The target was Immunity protein 50 from Flavobacterium terrigena, possibly just one domain of it. Its site combined a helical face with neighboring strands and loops, mixing hydrophobic side chains with polar and acidic ones.

The target's sequence was: MLAPKNIGNSFYMIEEILNRYESFSDSLISKICYERSNQNDGKIEVFIRCMNAYNDYQFESIKLVLTDVIEFRLIENNPFSALVVNSALLIKQDDFIIIDFFPDIFNEGLKLNSESDFMIRAKGINYQVLK

The binder, a nanobody of 125 residues, started as: QVQLQESGGGLVQAGGSLRLSCAASGRTRGIKEVGWFRQAPGKEREFVATIYLRAGTAYYTDSVKGRFTISRDNAKNTVYLQMNSLKPDDTAVYYCAARDNLAYSQWTPETFDYWGQGTQVTVSS

A model of the two together, with the target as the first chain:
Amino acid sequence: MLAPKNIGNSFYMIEEILNRYESFSDSLISKICYERSNQNDGKIEVFIRCMNAYNDYQFESIKLVLTDVIEFRLIENNPFSALVVNSALLIKQDDFIIIDFFPDIFNEGLKLNSESDFMIRAKGINYQVLK
Amino acid sequence: QVQLQESGGGLVQAGGSLRLSCAASGRTRGIKEVGWFRQAPGKEREFVATIYLRAGTAYYTDSVKGRFTISRDNAKNTVYLQMNSLKPDDTAVYYCAARDNLAYSQWTPETFDYWGQGTQVTVSS
Repeated sequence: MLAPKNIGNSFYMIEEILNRYESFSDSLISKICYERSNQNDGKIEVFIRCMNAYNDYQFESIKLVLTDVIEFRLIENNPFSALVVNSALLIKQDDFIIIDFFPDIFNEGLKLNSESDFMIRAKGINYQVLK
Repeated sequence: QVQLQESGGGLVQAGGSLRLSCAASGRTRGIKEVGWFRQAPGKEREFVATIYLRAGTAYYTDSVKGRFTISRDNAKNTVYLQMNSLKPDDTAVYYCAARDNLAYSQWTPETFDYWGQGTQVTVSS
């Protein structure tokens, strides 16, 4: 995948998340919540412990919120350990945002992994710092 | 303002080893990623390896995987490339490069902001 397209506020949020949390390098996903009702499209909340580059690289817990979820893939491959993220791919394509927590490494870059254990396609993303 | 200085290049026989160093100076606090590129005569500058400075996560191009190891010493603001089992095809000028933005998913020269001057590595048969 080439560099993300710059599409207004969505690209700014993606860049903010990636640079603040170091592309989720050395991060740990502890909880995933999926919610869908008659009144909204799907929402996924990802609870993740990650380093904050803007707070002296201290680890903190955050909640990533993916809204208007179009599709997602979640496979539990190792029931004896938490989901460890080495580097996430977070991009915007057309009107959608894609986050792949287990992207392929292909030649000179990160690429979407069709067999990813955890990926989400959605229309929006934001985050909240947890206590 | 970041300045990068490579060292450790030289002439070595096939099968040998070299260790390249990239020392960073200036306003280095914002640097997030340091990588190595190489350019053989008549060829395009190509990605070799990269490391995320804080997490230590490293990635390699396929042709060096298992032979080269990138590492960092953050206290010295230095990144190393240990090159083992060198082949004549590894002959190139090796460049250290750095960037302060992780929004790019590709490791191409255009996505790196700071560059060293290069150090020659020559592998004889």

Residues were numbered sequentially along each chain, not by an antibody scheme. Every structure was a prediction, and every effect on binding was judged from those models rather than measured. Each variant was built on and compared with the baseline, the best design up to that point.

The first mutation was Trp107Tyr, in the binder's CDR3. The tryptophan lay against the target's Ile105, Glu108, Gly109 and Leu110, and shared a backbone hydrogen bond with Glu108. Computed binding went down. The variant could not be placed reliably, but the smaller ring may have covered this stretch less well.

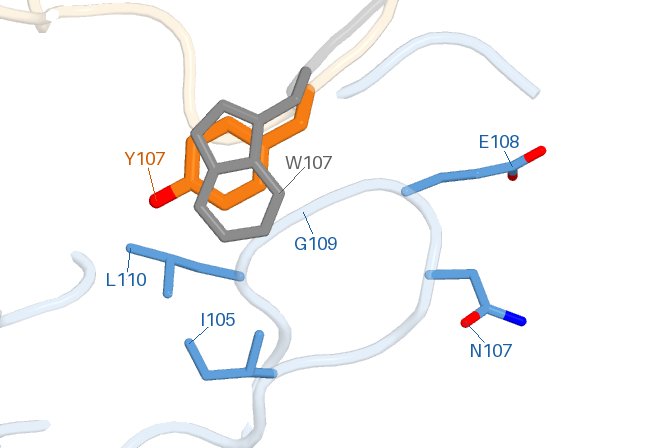
Trp107Tyr beside target residues Ile105 and Asn107 to Leu110, with the old side chain gray, the new one orange and the target's residues blue. Each close-up shows one of several predicted models, with close polar atoms joined by dashes; the text counts only contacts that most of the models share.

Next, Trp107Ser was paired with Tyr59Ser in CDR2. Tyr59 rested on the target's Ser87, Ile105 and Leu110, sharing the latter two with Trp107. The calculation strongly disfavored the pair and gave no dependable pose. Removing both rings probably left that hydrophobic patch uncovered, though their separate costs were unknown.

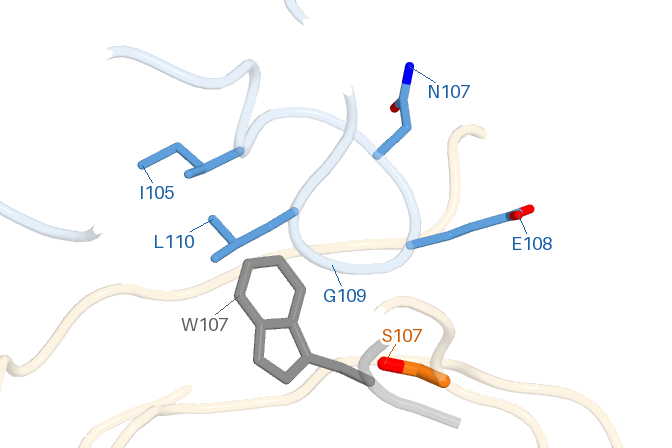
Trp107Ser, with target residues Ile105 and Asn107 to Leu110.

Gln106Asn shortened a CDR3 side chain that touched the target's Met1. This lowered computed binding. The shorter amide may have lacked reach, but with the binder's placement uncertain, that remained a guess.

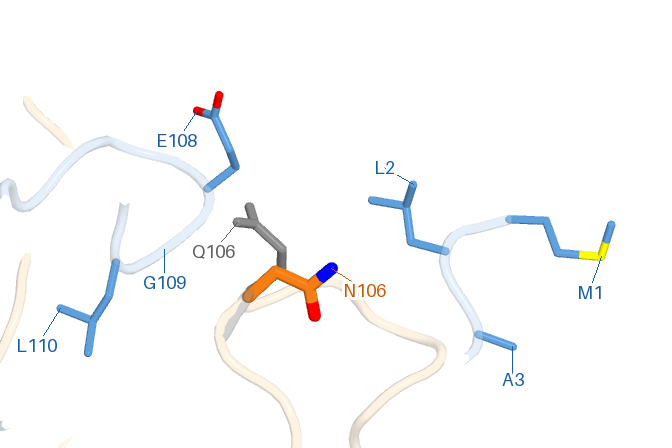
Gln106Asn, with target residues including Met1, Glu108 and Leu110.

In CDR2, Arg54Lys and Ala55Glu came together. The arginine leaned on the target's Tyr57, and the alanine on its Ser25. Computed binding fell sharply, and no trustworthy pose emerged. A new carboxylate near the target's Glu22 and Asp26 may have been repelled, or lysine may have stacked less well on the tyrosine.

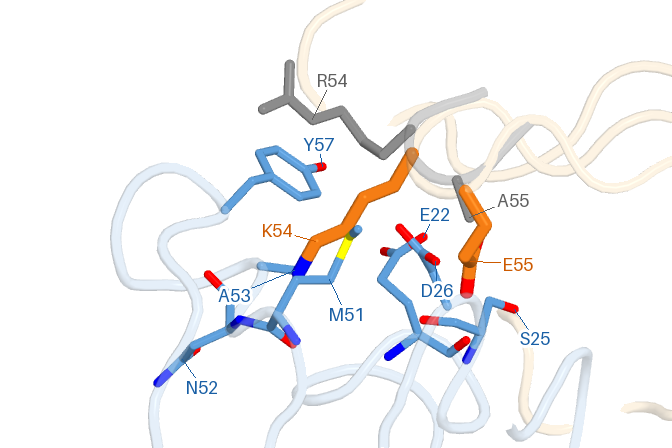
Ala55Glu and Arg54Lys laid onto the earlier design's pose, with target residues including Glu22, Ser25, Asp26 and Tyr57.

Ala103Tyr enlarged a CDR3 residue whose only partner was the target's Glu15. The calculation favored it, and it became the baseline. The ring kept Glu15 and also reached Phe11 and Ile14, probably burying hydrophobic helix surface that a methyl group could not cover. Elsewhere, the binder's Tyr59 gained a hydrogen bond to Ser87, and its Asp62 met the target's Asn107.

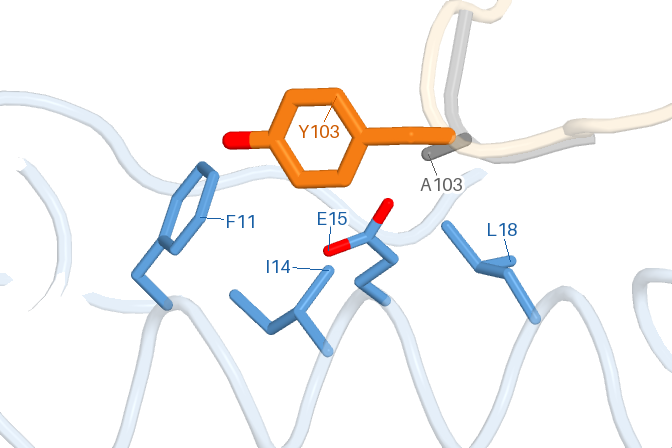
Ala103Tyr, with target residues Phe11, Ile14, Glu15 and Leu18.

Then came Leu53Trp in CDR2 with Asn101Ser in CDR3. Leu53 had no lasting contact, while Asn101 hydrogen-bonded to the target's Glu15 and Asn19. Computed binding hardly moved, so neither was kept. Serine preserved those bonds, and tryptophan only grazed Glu22. The binder's Tyr52 and Ala55 gained contacts while its Lys32 lost a salt bridge to Glu22, perhaps an even trade.

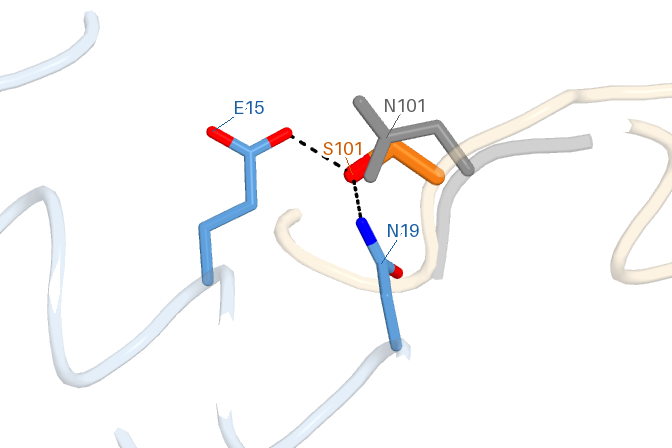
Asn101Ser, from the variant also carrying Leu53Trp, with target residues Glu15 and Asn19.

Asn101Ser was also tried alone, replacing the same amide bonded to Glu15 and Asn19. It was disfavored by the calculation. The hydroxyl again held both partners, and the backbone of the binder's Ala55 again bonded to Glu22. However, Lys32 lost its salt bridge and Tyr59 its packing on the target's Ser87, so the cost seemed indirect. The comparison suggested that Trp53 had compensated in the previous variant.

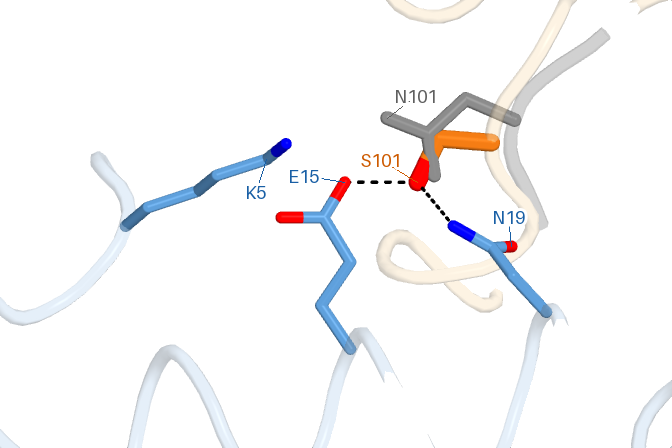
Asn101Ser, with target residues Lys5, Glu15 and Asn19.

Another variant combined Asn101Ser with Tyr52Arg in CDR2 and Asp100Glu in CDR3. Tyr52 only brushed the target's Glu22, Ser23, Ser25 and Ser87, and Asp100 only brushed Asn19. Computed binding went up, and all three mutations entered the baseline. Arg52 hydrogen-bonded to Ser25 and Ser87, while Tyr59 let go of Ser87 and Lys32 stopped packing on Glu22. Glu100 stayed marginal, and Ser101 kept its bonds. A long, positive hydrogen-bond donor plausibly suited these serines beside an acidic residue, although arginine was never tested alone.

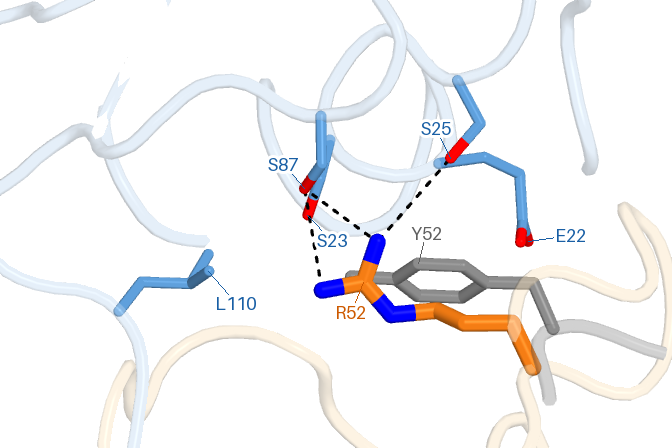
Tyr52Arg, with target residues including Glu22, Ser25 and Ser87.

Gln106Glu put a charge on a binder residue that by now just skimmed the target's Glu108 and Gly109. The calculation was indifferent, and the baseline stood. Glutamate, of similar length, skimmed the same residues, apparently too loosely for its charge to matter.

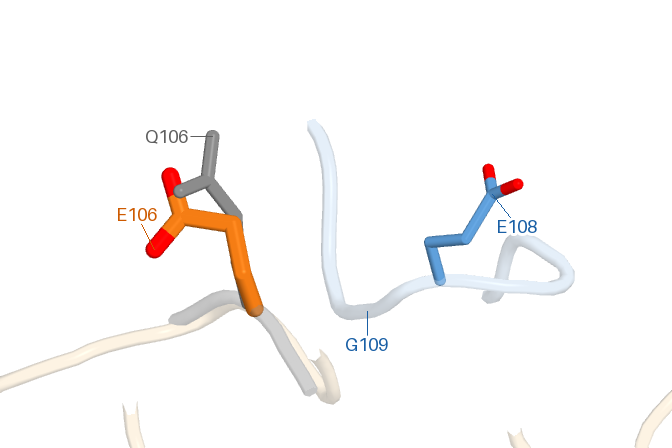
Gln106Glu, with target residues Glu108 and Gly109.

Ala58Thr in CDR2 and Pro109Glu in CDR3 replaced residues with no regular hold on the target. Computed binding stayed about level, and the pair was dropped. Neither new side chain found a partner, and added packing between the binder's Tyr59 and the target's Leu110 brought no clear benefit.

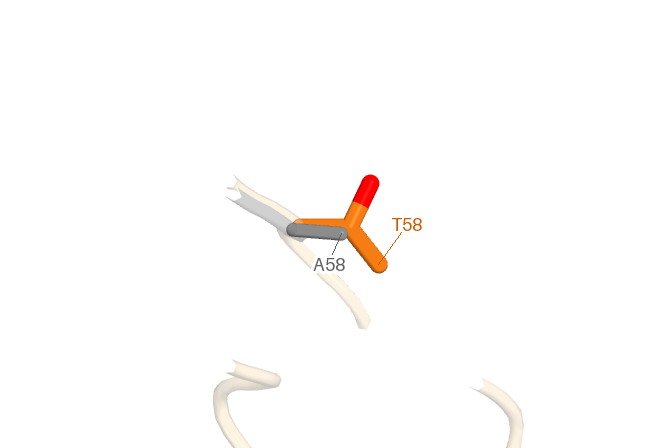
Ala58Thr, with no target residue close enough to be drawn.

Ser101Asn and Tyr103Ala restored starting residues, accompanied by Gln106Gly. Ser101 bonded to the target's Glu15 and Asn19, Tyr103 covered Phe11, Ile14 and Glu15, and Gln106 lay loosely by Glu108 and Gly109. The calculation disfavored this combination. Asparagine kept the bonds and glycine remained peripheral, but alanine retained only Glu15. Uncovering Phe11 and Ile14 was the likeliest cost, consistent with the earlier gain from tyrosine alone.

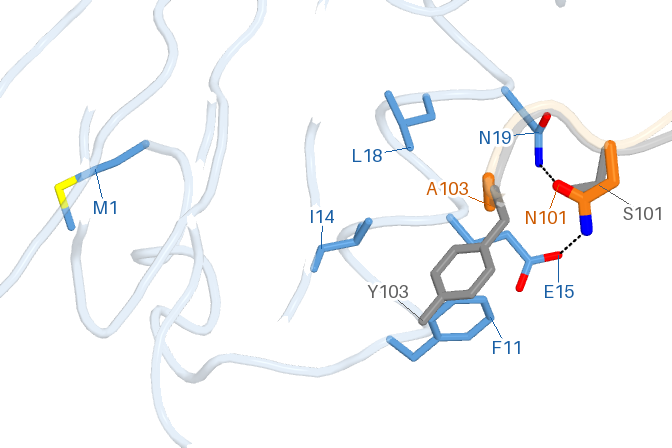
Tyr103Ala and Ser101Asn, with target residues including Phe11, Ile14, Glu15 and Asn19.

Ala58Thr and Gln106Glu returned alongside Tyr104Asn in CDR3. Of the old residues, only Gln106 touched the target, lightly, at Glu108 and Gly109. Down went computed binding, even though Glu106 formed a salt bridge with the target's Lys111. Thr58 and Asn104 made no lasting contacts, so the interface did not explain the loss. Since the other mutations had appeared in neutral variants, Tyr104 may have been supporting the loop's shape.

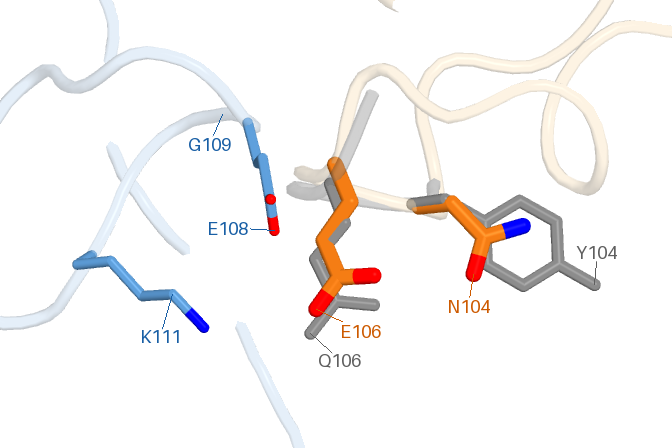
Gln106Glu and Tyr104Asn, with target residues Glu108, Gly109 and Lys111.

Pro109Glu, on its own, replaced the binder proline that stood clear of the target. Computed binding was essentially unchanged, as was the baseline. The glutamate also stood clear, suggesting a tolerant position.

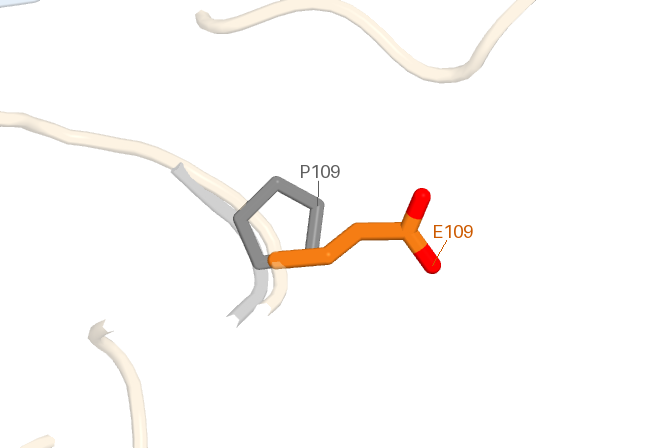
Pro109Glu, with no target residue near enough to show.

Leu53Trp was then paired with Thr57Gly in CDR2, where neither old residue had a persistent contact in the baseline. This variant was favored by the calculation and became the new baseline. The new residues made no persistent contacts either, but the binder's Arg52 gained a hydrogen bond to the backbone of the target's Glu22, and Ala55 packed against that glutamate. The pair may have helped the loop settle, though neither mutation could be credited separately.

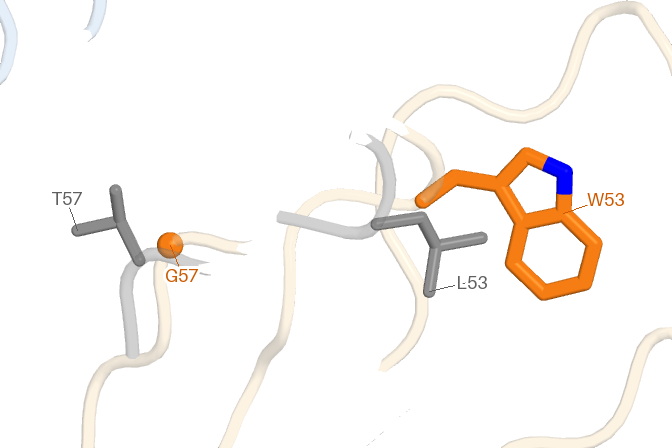
Thr57Gly and Leu53Trp, with no target residue within drawing range.

Tyr59Asn, Ser101Asp and Leu102Phe spanned CDR2 and CDR3. Tyr59 rested on the target's Ile105, Ser101 bonded to Glu15 and Asn19, and Leu102 packed on Glu22 while its backbone bonded to Asn19. Computed binding dropped steeply. The binder shifted, and its residues 32, 101 and 102 all lost Asn19. Asn59 kept Ile105 and bonded to Ser87, and Phe102 kept Glu22, but Asp101 had no steady partner. Unlike asparagine or serine, charged aspartate cannot donate a side-chain hydrogen bond and would repel Glu15, making it a plausible culprit. New contacts elsewhere did not compensate.

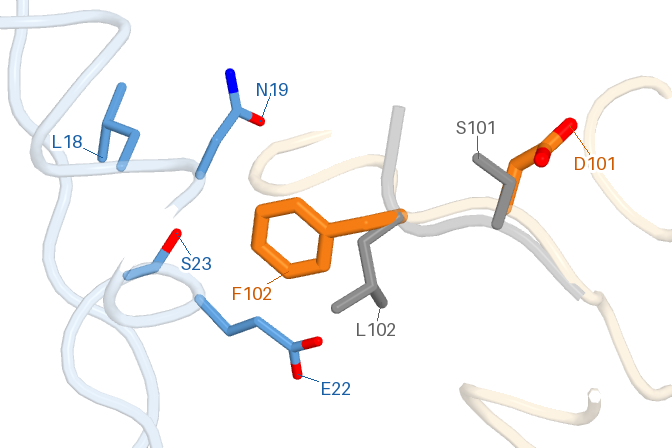
Leu102Phe and Ser101Asp, with the old binder laid onto the new pose, beside target residues Leu18, Asn19, Glu22 and Ser23.

Lys32Asn in CDR1 was combined with Ala55Phe and Tyr59Ala. Lys32 held the target's Asn19 and formed a salt bridge with Glu22, Ala55 fitted against Glu22 and Met51, and Tyr59 lay on Ile105. The calculation heavily disfavored the variant and left its pose unresolved. Lost charge, crowding at position 55 or the missing ring could each have contributed.

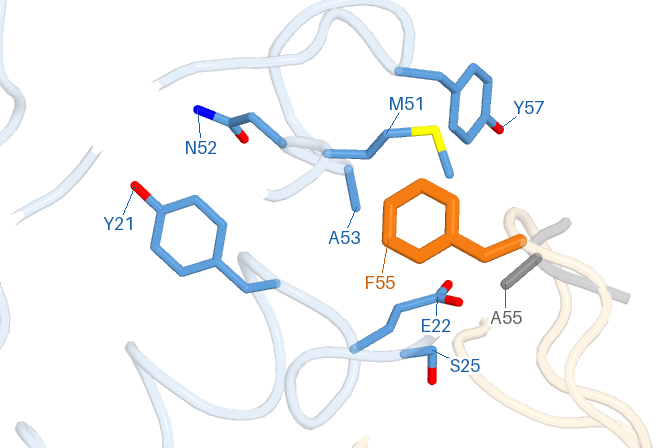
Ala55Phe, with target residues including Glu22, Ser25, Met51 and Tyr57.

The best design overall carried Tyr52Arg, Leu53Trp, Thr57Gly, Asp100Glu, Asn101Ser and Ala103Tyr. Its modelled interface was confident, and its computed binding was far above that of the start.

Its sequence was: QVQLQESGGGLVQAGGSLRLSCAASGRTRGIKEVGWFRQAPGKEREFVATIRWRAGGAYYTDSVKGRFTISRDNAKNTVYLQMNSLKPDDTAVYYCAARESLYYSQWTPETFDYWGQGTQVTVSS

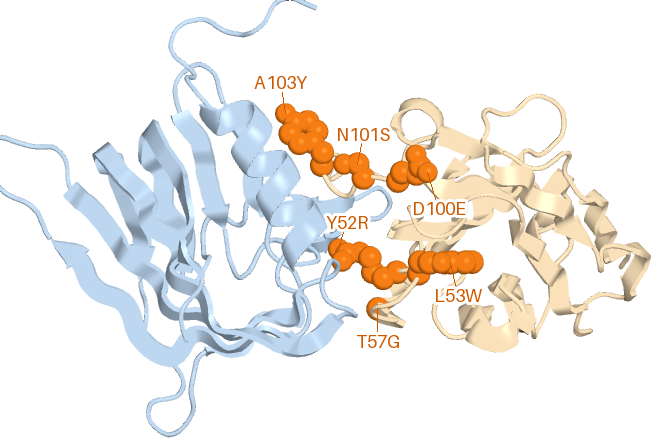
The whole final complex, target pale blue and binder pale orange, with side chains that differ from the start as orange spheres.

So what did this target want? On its helical face, the predictions favored an aromatic ring at binder position 103, covering Phe11 and Ile14. They also favored a neutral hydrogen-bond donor at 101 for Glu15 and Asn19, with Leu102 adding a backbone bond. Around the target's Glu22 and serines, the preferred design used positive side chains, Lys32 and Arg52, with a small Ala55 beside them and Arg54 on the target's Tyr57. Along the target's stretch from Ile105 to Leu110, the predictions favored keeping the large Trp107 and, less certainly, Tyr59, supported by hydrogen bonds from binder residues 61, 62, 105 and 106.

The predictions argued against shrinking Trp107 or swapping Gln106 for asparagine. On the evidence of combined mutations only, they also argued against acids at 55 or 101, bulk at 55, and losing Lys32, Tyr59 or Tyr104. A new salt bridge did not guarantee better computed binding, and residues that made no contact could still matter.